The target was an MmcQ-like protein with this sequence: MKPHEYPAVEALLLDQVGATSDMPFGPEVICYRVCGKIFAILAWQDSPMNLNLKCEPGRAMLLREQFAAIKPGYHMNKKHWNTLTLDGSLPLDFIREEIHHSYERVVAGLKKSERESLKGPRA

The starting binder was this nanobody, numbered sequentially along its chain: EVQLVESGGGVVQPGGSLRLSCAASGFTIGRYAMYWYRQAAGIERELIAAILSTGTILYVDSVKGRFTISRDNSENTMYLQMNSLRAEDTGLYYCAREINVLLEEGVEEGDFYSWGQGTLVTVSS

All structures and binding outcomes here were computed predictions, and none was measured in the laboratory.

The first candidate carried A33->I in CDR1, where the alanine only grazed target R59 and E97. From what the model said, the mutation likely diminished binding greatly relative to the parent, here the starting design. The variant could not be placed on the target with confidence, so its contacts were unknown. Perhaps a branched side chain needed more room than this position offered.

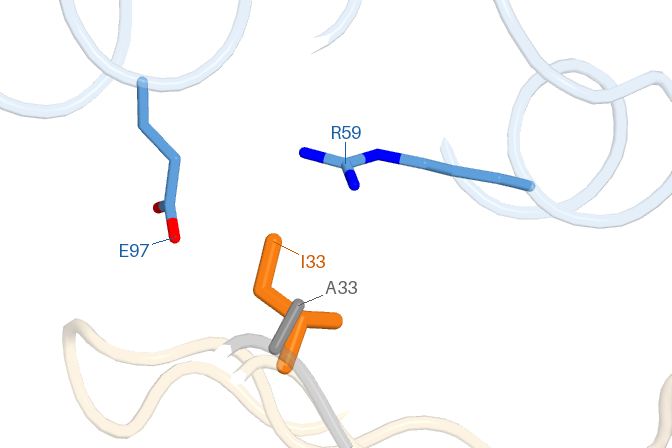
A33->I beside target R59 and E97, with the old side chain in gray, the new one in orange and target residues in blue. The close-ups each come from a single predicted structure, whose polar contacts are dashed; a bond that most other predictions lack is treated as absent in the text.

L52->Y replaced a CDR2 leucine that rested against target R59, F94 and E97. For the binder carrying it, predicted association was disfavored relative to the parent, and leucine stayed. The tyrosine kept those neighbors and hydrogen-bonded to target R59 and E98, but binder T54 lost its hold on target E97. The larger ring may have displaced the surrounding loop, outweighing its new bonds.

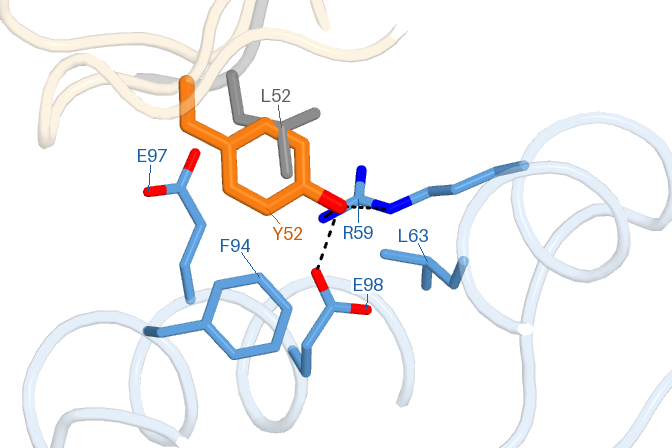
L52->Y among target R59, L63, F94, E97 and E98.

I57->A shortened a CDR2 residue whose contact was a backbone hydrogen bond to target Q66. In modelled binding, the advantage went to the parent. Alanine preserved that bond, although binder T54 no longer packed against target E97. The isoleucine side chain may therefore have helped shape the binder without itself touching the target.

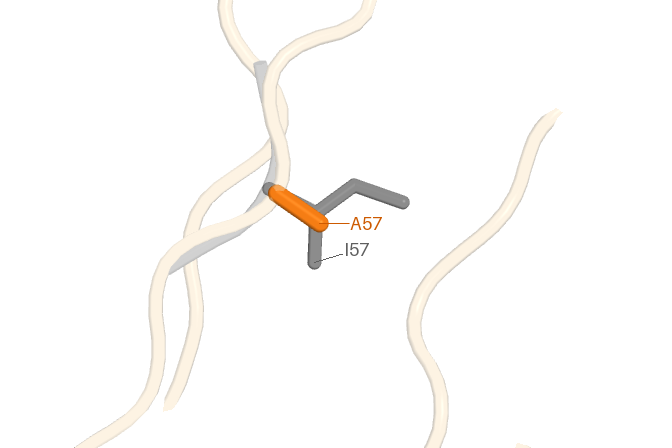
I57->A, with no target residue near enough to draw.

T54->Y changed a CDR2 threonine that lay against target D93 and E97 and hydrogen-bonded to E97 through both backbone and side chain. The variant was predicted to bind about as well as the parent and was not adopted. Tyrosine retained the packing but gave up the hydrogen bonds. Either its broader surface compensated, or those bonds contributed little, so their loss alone need not have explained the L52->Y result.

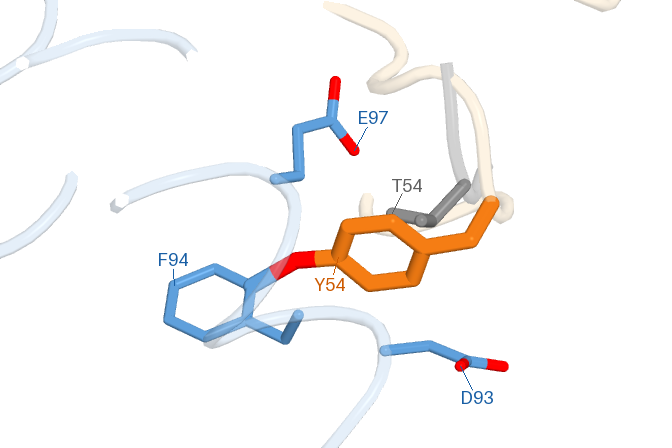
T54->Y beside target D93, F94 and E97.

In CDR3, N100->P replaced an asparagine that brushed target H100 and E104. Predicted affinity turned out essentially unchanged, and the parent was kept. Proline made only glancing contact with target E104. Since proline restricts the backbone and lacks an amide hydrogen, the loop probably needed neither much freedom nor a hydrogen-bond donor here.

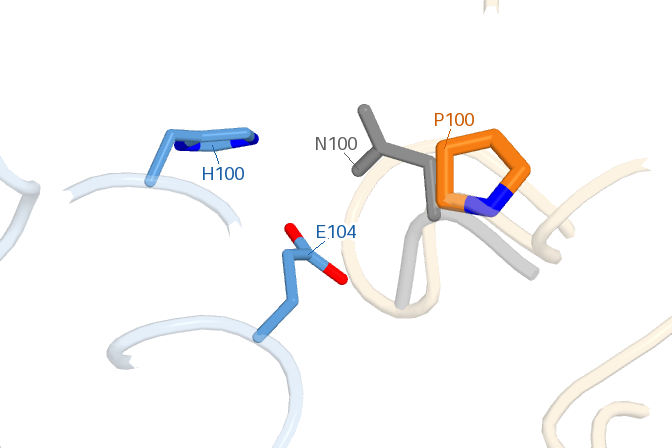
N100->P near target H100 and E104.

I57->N put a polar amide in place of the CDR2 isoleucine whose backbone bonded to target Q66. According to the model, this likely diminished binding, so isoleucine remained. The backbone bond survived, while binder L52 and T54 both lost their packing against target E97. As with alanine, the effect seemed indirect, perhaps a shift in how CDR2 sat.

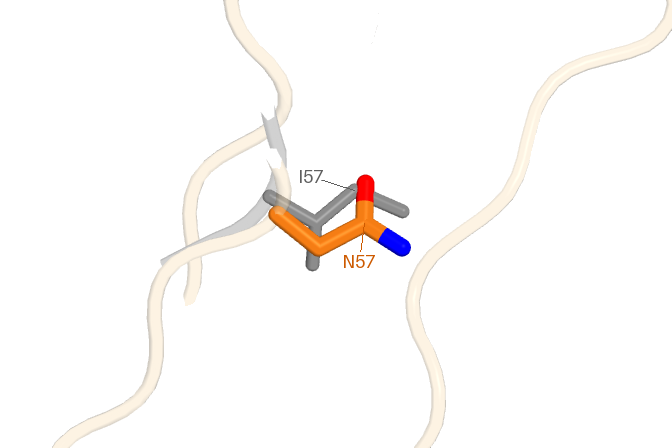
I57->N, with no target residue within drawing distance.

L52->F placed an aromatic ring without a hydroxyl where the CDR2 leucine met target R59, F94 and E97. Computed association was disfavored relative to the parent, which was retained. Phenylalanine also reached target L63, and binder Y35 settled against target R59. However, binder L47 lost contact with target G58, and binder T54 lost its packing and backbone bond to target E97. Both rings tried at position 52 fared worse, suggesting that bulk or shape was the difficulty.

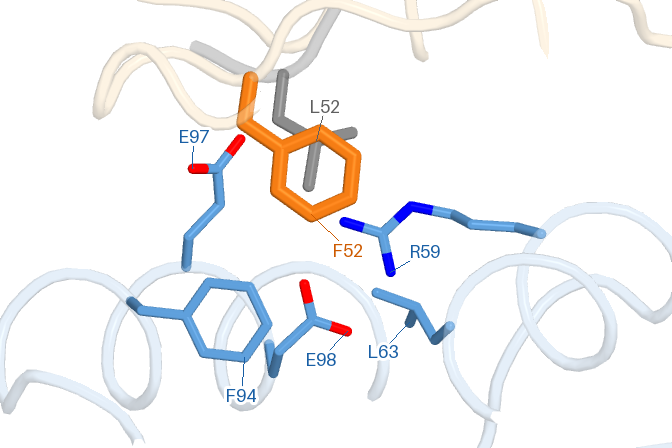
L52->F among target R59, L63, F94, E97 and E98.

V101->T altered a CDR3 valine that made a backbone hydrogen bond to target E104 and leaned on target V107, A108 and R115. In predicted binding, the advantage went to the variant, which became the parent. Threonine kept the backbone bond and the contacts with V107 and R115, dropped A108, and added a side-chain hydrogen bond to target E104. It probably helped by offering the carboxylate a hydroxyl while preserving nearly the shape of valine.

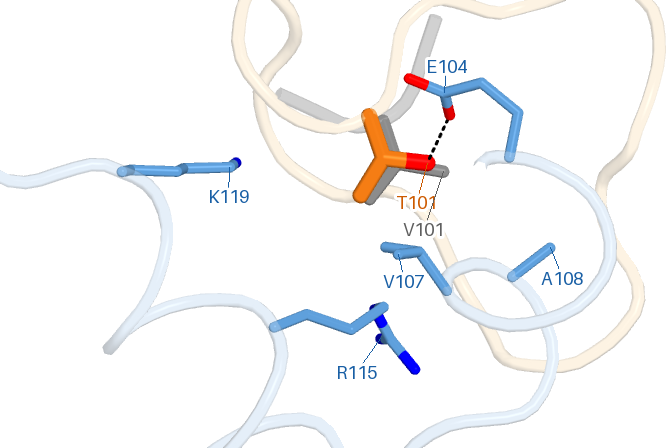
V101->T with target E104, V107, A108, R115 and K119.

T101->D then replaced that threonine, with its bonds to target E104 and its packing against target V107 and R115. The variant was predicted to bind far worse, so threonine stayed. Aspartate scarcely reached target E104. Binder Y113 gained packing against target E56, but the backbone bonds from binder E104 to target K119 and from binder V107 to target R115 disappeared. Repulsion between the aspartate and target E104 plausibly pushed the loop away.

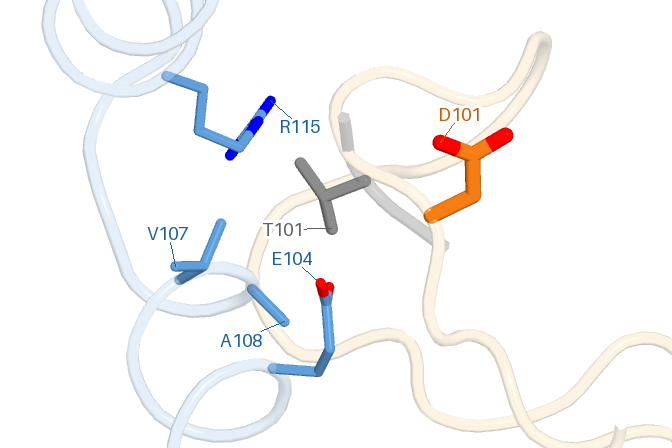
T101->D with target E104, V107, A108 and R115.

T54->S removed a methyl group from the CDR2 threonine that touched target D93 and E97 and hydrogen-bonded to the latter. Computed affinity turned out about the same, leaving the parent in place. Serine kept the hydrogen bonds and lost the packing, the reverse of tyrosine. Apparently neither kind of contact was indispensable while the other remained.

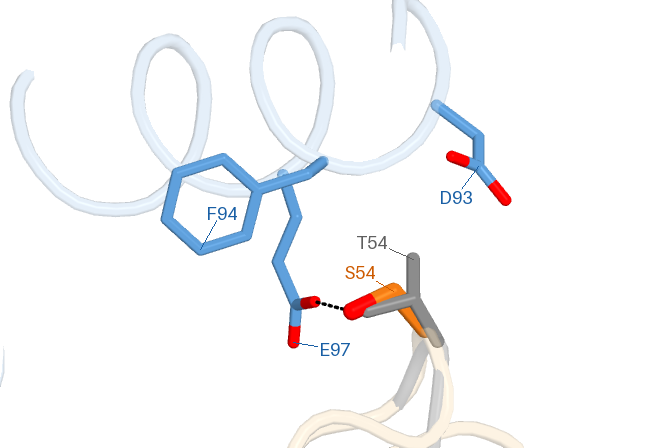
T54->S beside target D93, F94 and E97.

L58->V shortened a CDR2 leucine nestled against L62, L63 and Q66 on a target helix. The model indicated that this likely diminished binding sharply, and the mutation was dropped. Valine still met L62 and Q66 but fell short of L63. Contacts elsewhere shifted both ways, with binder T101, for example, trading target R115 for A108. Leucine's extra reach probably mattered for filling this largely hydrophobic patch.

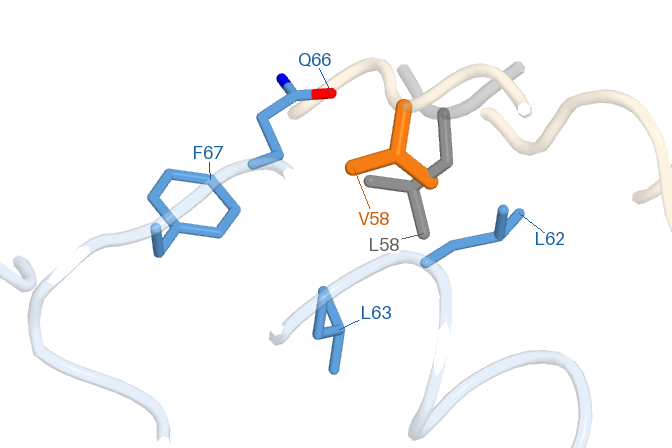
L58->V against target L62, L63, Q66 and F67.

L102->Y enlarged a CDR3 leucine that sat among target V17, Y103, L118 and K119. For this candidate, predicted association was strongly disfavored relative to the parent, which stood. Tyrosine touched target V17, K119 and G120 but lost Y103 and L118, and binder T101 parted from target R115. The long ring with its polar tip seemed unable to occupy the hydrophobic recess that held leucine.

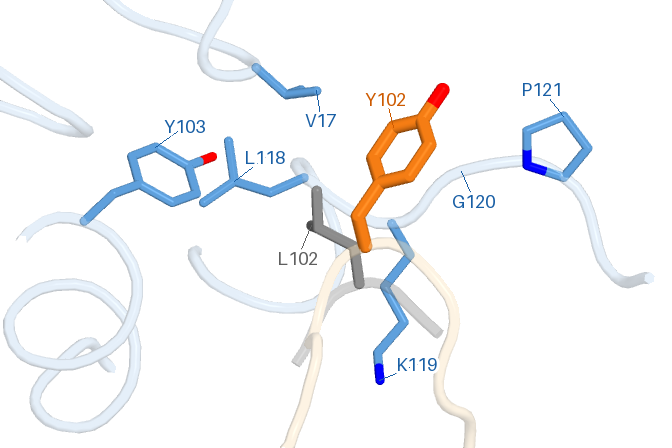
L102->Y with target V17, Y103, L118, K119, G120 and P121.

I57->T introduced a smaller, polar side chain with the same branch point as isoleucine, at the CDR2 position backbone-bonded to target Q66. The predicted binding advantage lay with the parent. The backbone bond again persisted, while binder L52 exchanged target R59 for F94 and binder L102 lost target K119. Alanine, asparagine and threonine had all fallen short, suggesting that hydrophobic bulk here supported the binder's own structure, though the target contacts could not establish that.

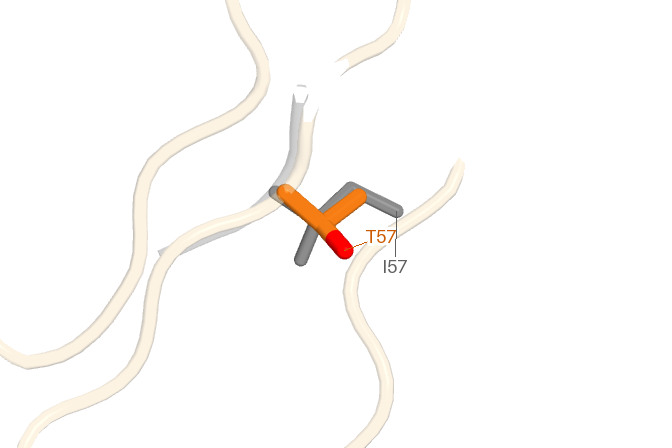
I57->T, with no target residue close enough to show.

D111->E lengthened an acidic CDR3 residue that only skimmed target A108. The variant was predicted to bind better and became the parent, carrying T101 along with it. Glutamate had the same charge and the same marginal contact with A108, so the contacts did not explain the gain.

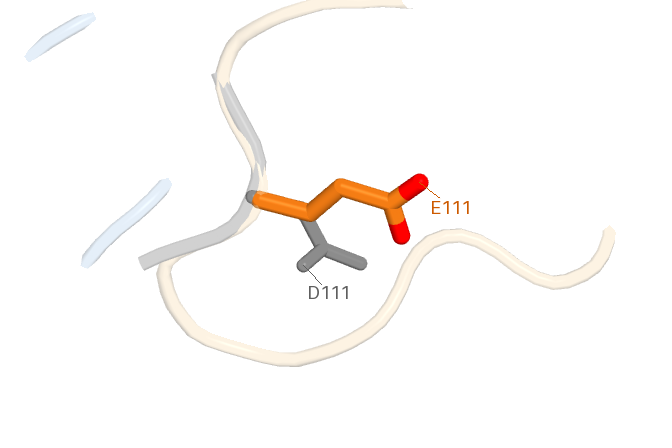
D111->E, with no target residue near enough to appear.

Y113->P replaced a CDR3 tyrosine that, in this parent, lightly touched target E56. Predicted affinity turned out far lower, and tyrosine was kept. Proline had no lasting contact with the target. Binder E98 gained a salt bridge to target R105, and binder I99 met target E104 and R105, but binder L102 lost target V17 and Y103, and binder T101 lost target R115. Proline probably reshaped CDR3 from its base, at the expense of more valuable packing farther along the loop.

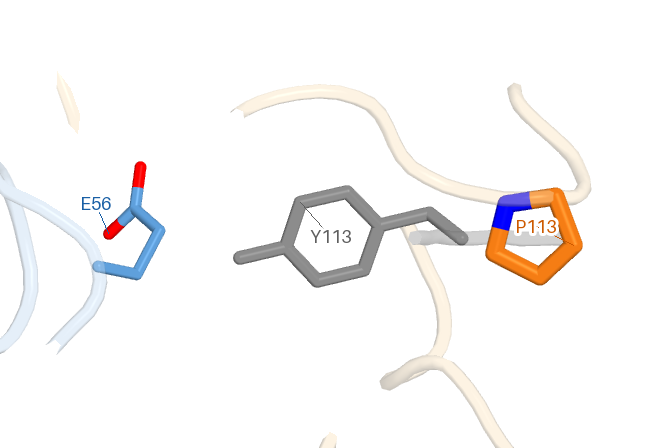
Y113->P near target E56.

V107->D put a charge on the binder's CDR3 valine whose backbone hydrogen-bonded to target R115. By the model's account, this likely diminished binding severely, so the parent was unchanged. Despite the nearby arginine, aspartate formed no stable target contact. Binder T101 lost target R115, binder L102 lost target V107, and binder E104 lost its backbone bond to target K119. Valine may have braced the loop in a way that another carboxylate, in an already acidic stretch, could not.

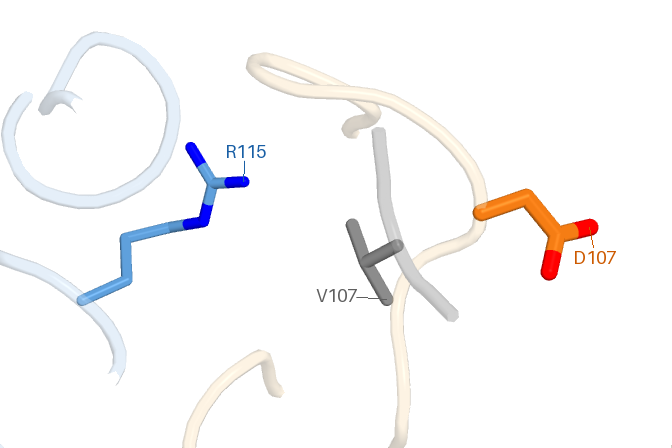
Binder V107->D near target R115.

T56->I exchanged a CDR2 threonine resting on target F67 for a larger, nonpolar residue. For the binder carrying it, modelled association was favored over the parent, and the mutation was carried forward. Isoleucine kept F67 and also reached target F94, against which binder L52 now packed as well. The added hydrocarbon likely suited these aromatic rings better than a hydroxyl did.

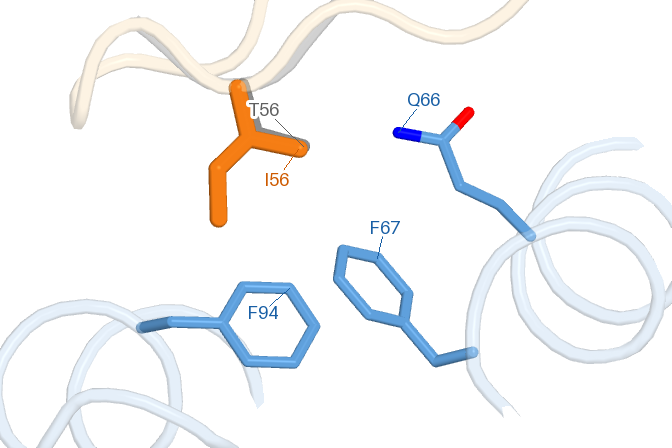
T56->I beside target Q66, F67 and F94.

L102->I moved the branch point of the CDR3 leucine, which in this parent contacted target V17, Y103, V107 and L118. The variant was predicted to bind about as well, and leucine was retained. Isoleucine lost V17 and V107 but held Y103 and L118. Tyrosine had lost those very residues, which suggested that they were the important part of the recess.

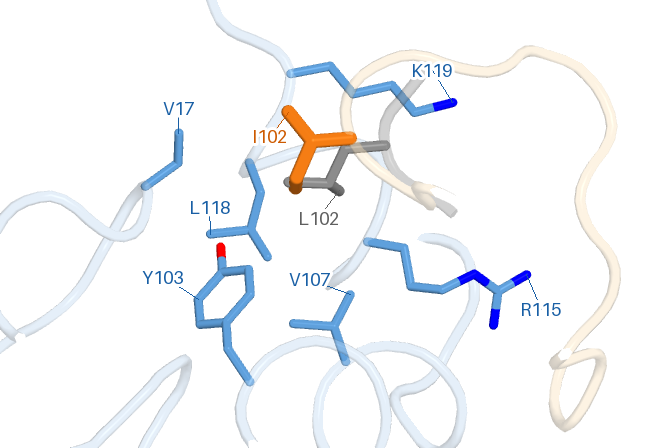
L102->I with target V17, Y103, V107, R115, L118 and K119.

The best design overall combined T56->I, V101->T and D111->E. It was predicted to bind far better than the starting nanobody, with a confidently modelled interface.

Its sequence was: EVQLVESGGGVVQPGGSLRLSCAASGFTIGRYAMYWYRQAAGIERELIAAILSTGIILYVDSVKGRFTISRDNSENTMYLQMNSLRAEDTGLYYCAREINTLLEEGVEEGEFYSWGQGTLVTVSS

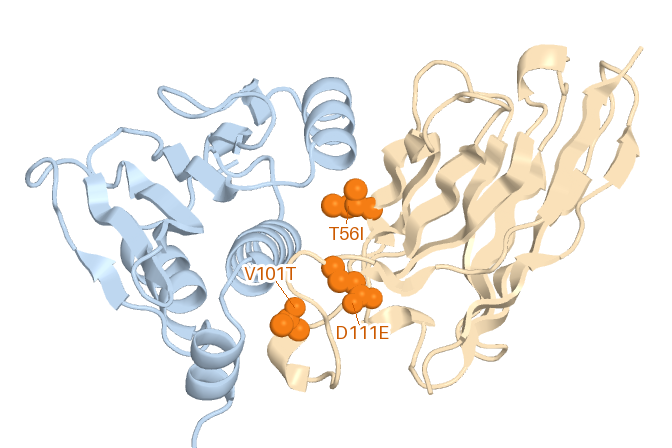
The whole final complex, with the target in pale blue, the binder in pale orange and side chains that differ from the start as orange spheres.

Taken together, the predictions favored a binder that covered the target's hydrophobic patches with closely fitted aliphatic side chains. In CDR2, that meant leucine at 52 against target R59, F94 and E97, isoleucine at 56 against F67 and F94, and leucine at 58 reaching L63. In CDR3, it meant leucine or isoleucine at 102 against target Y103 and L118, beside a small, neutral hydrogen-bond donor, threonine, at 101 facing target E104. Binder Y35 and E98 also made polar contacts with target R59, but neither was varied.

Around these contacts, the predictions favored keeping binder A33 small, I57 and V107 hydrophobic, and Y113 in place, probably for fit and loop shape. They preferred glutamate to aspartate at 111 for no visible reason, and tolerated the substitutions tried at 54 and 100. They argued against aromatic rings at binder positions 52 and 102, a shorter side chain at 58, aspartate at 101 or 107, and proline at 113.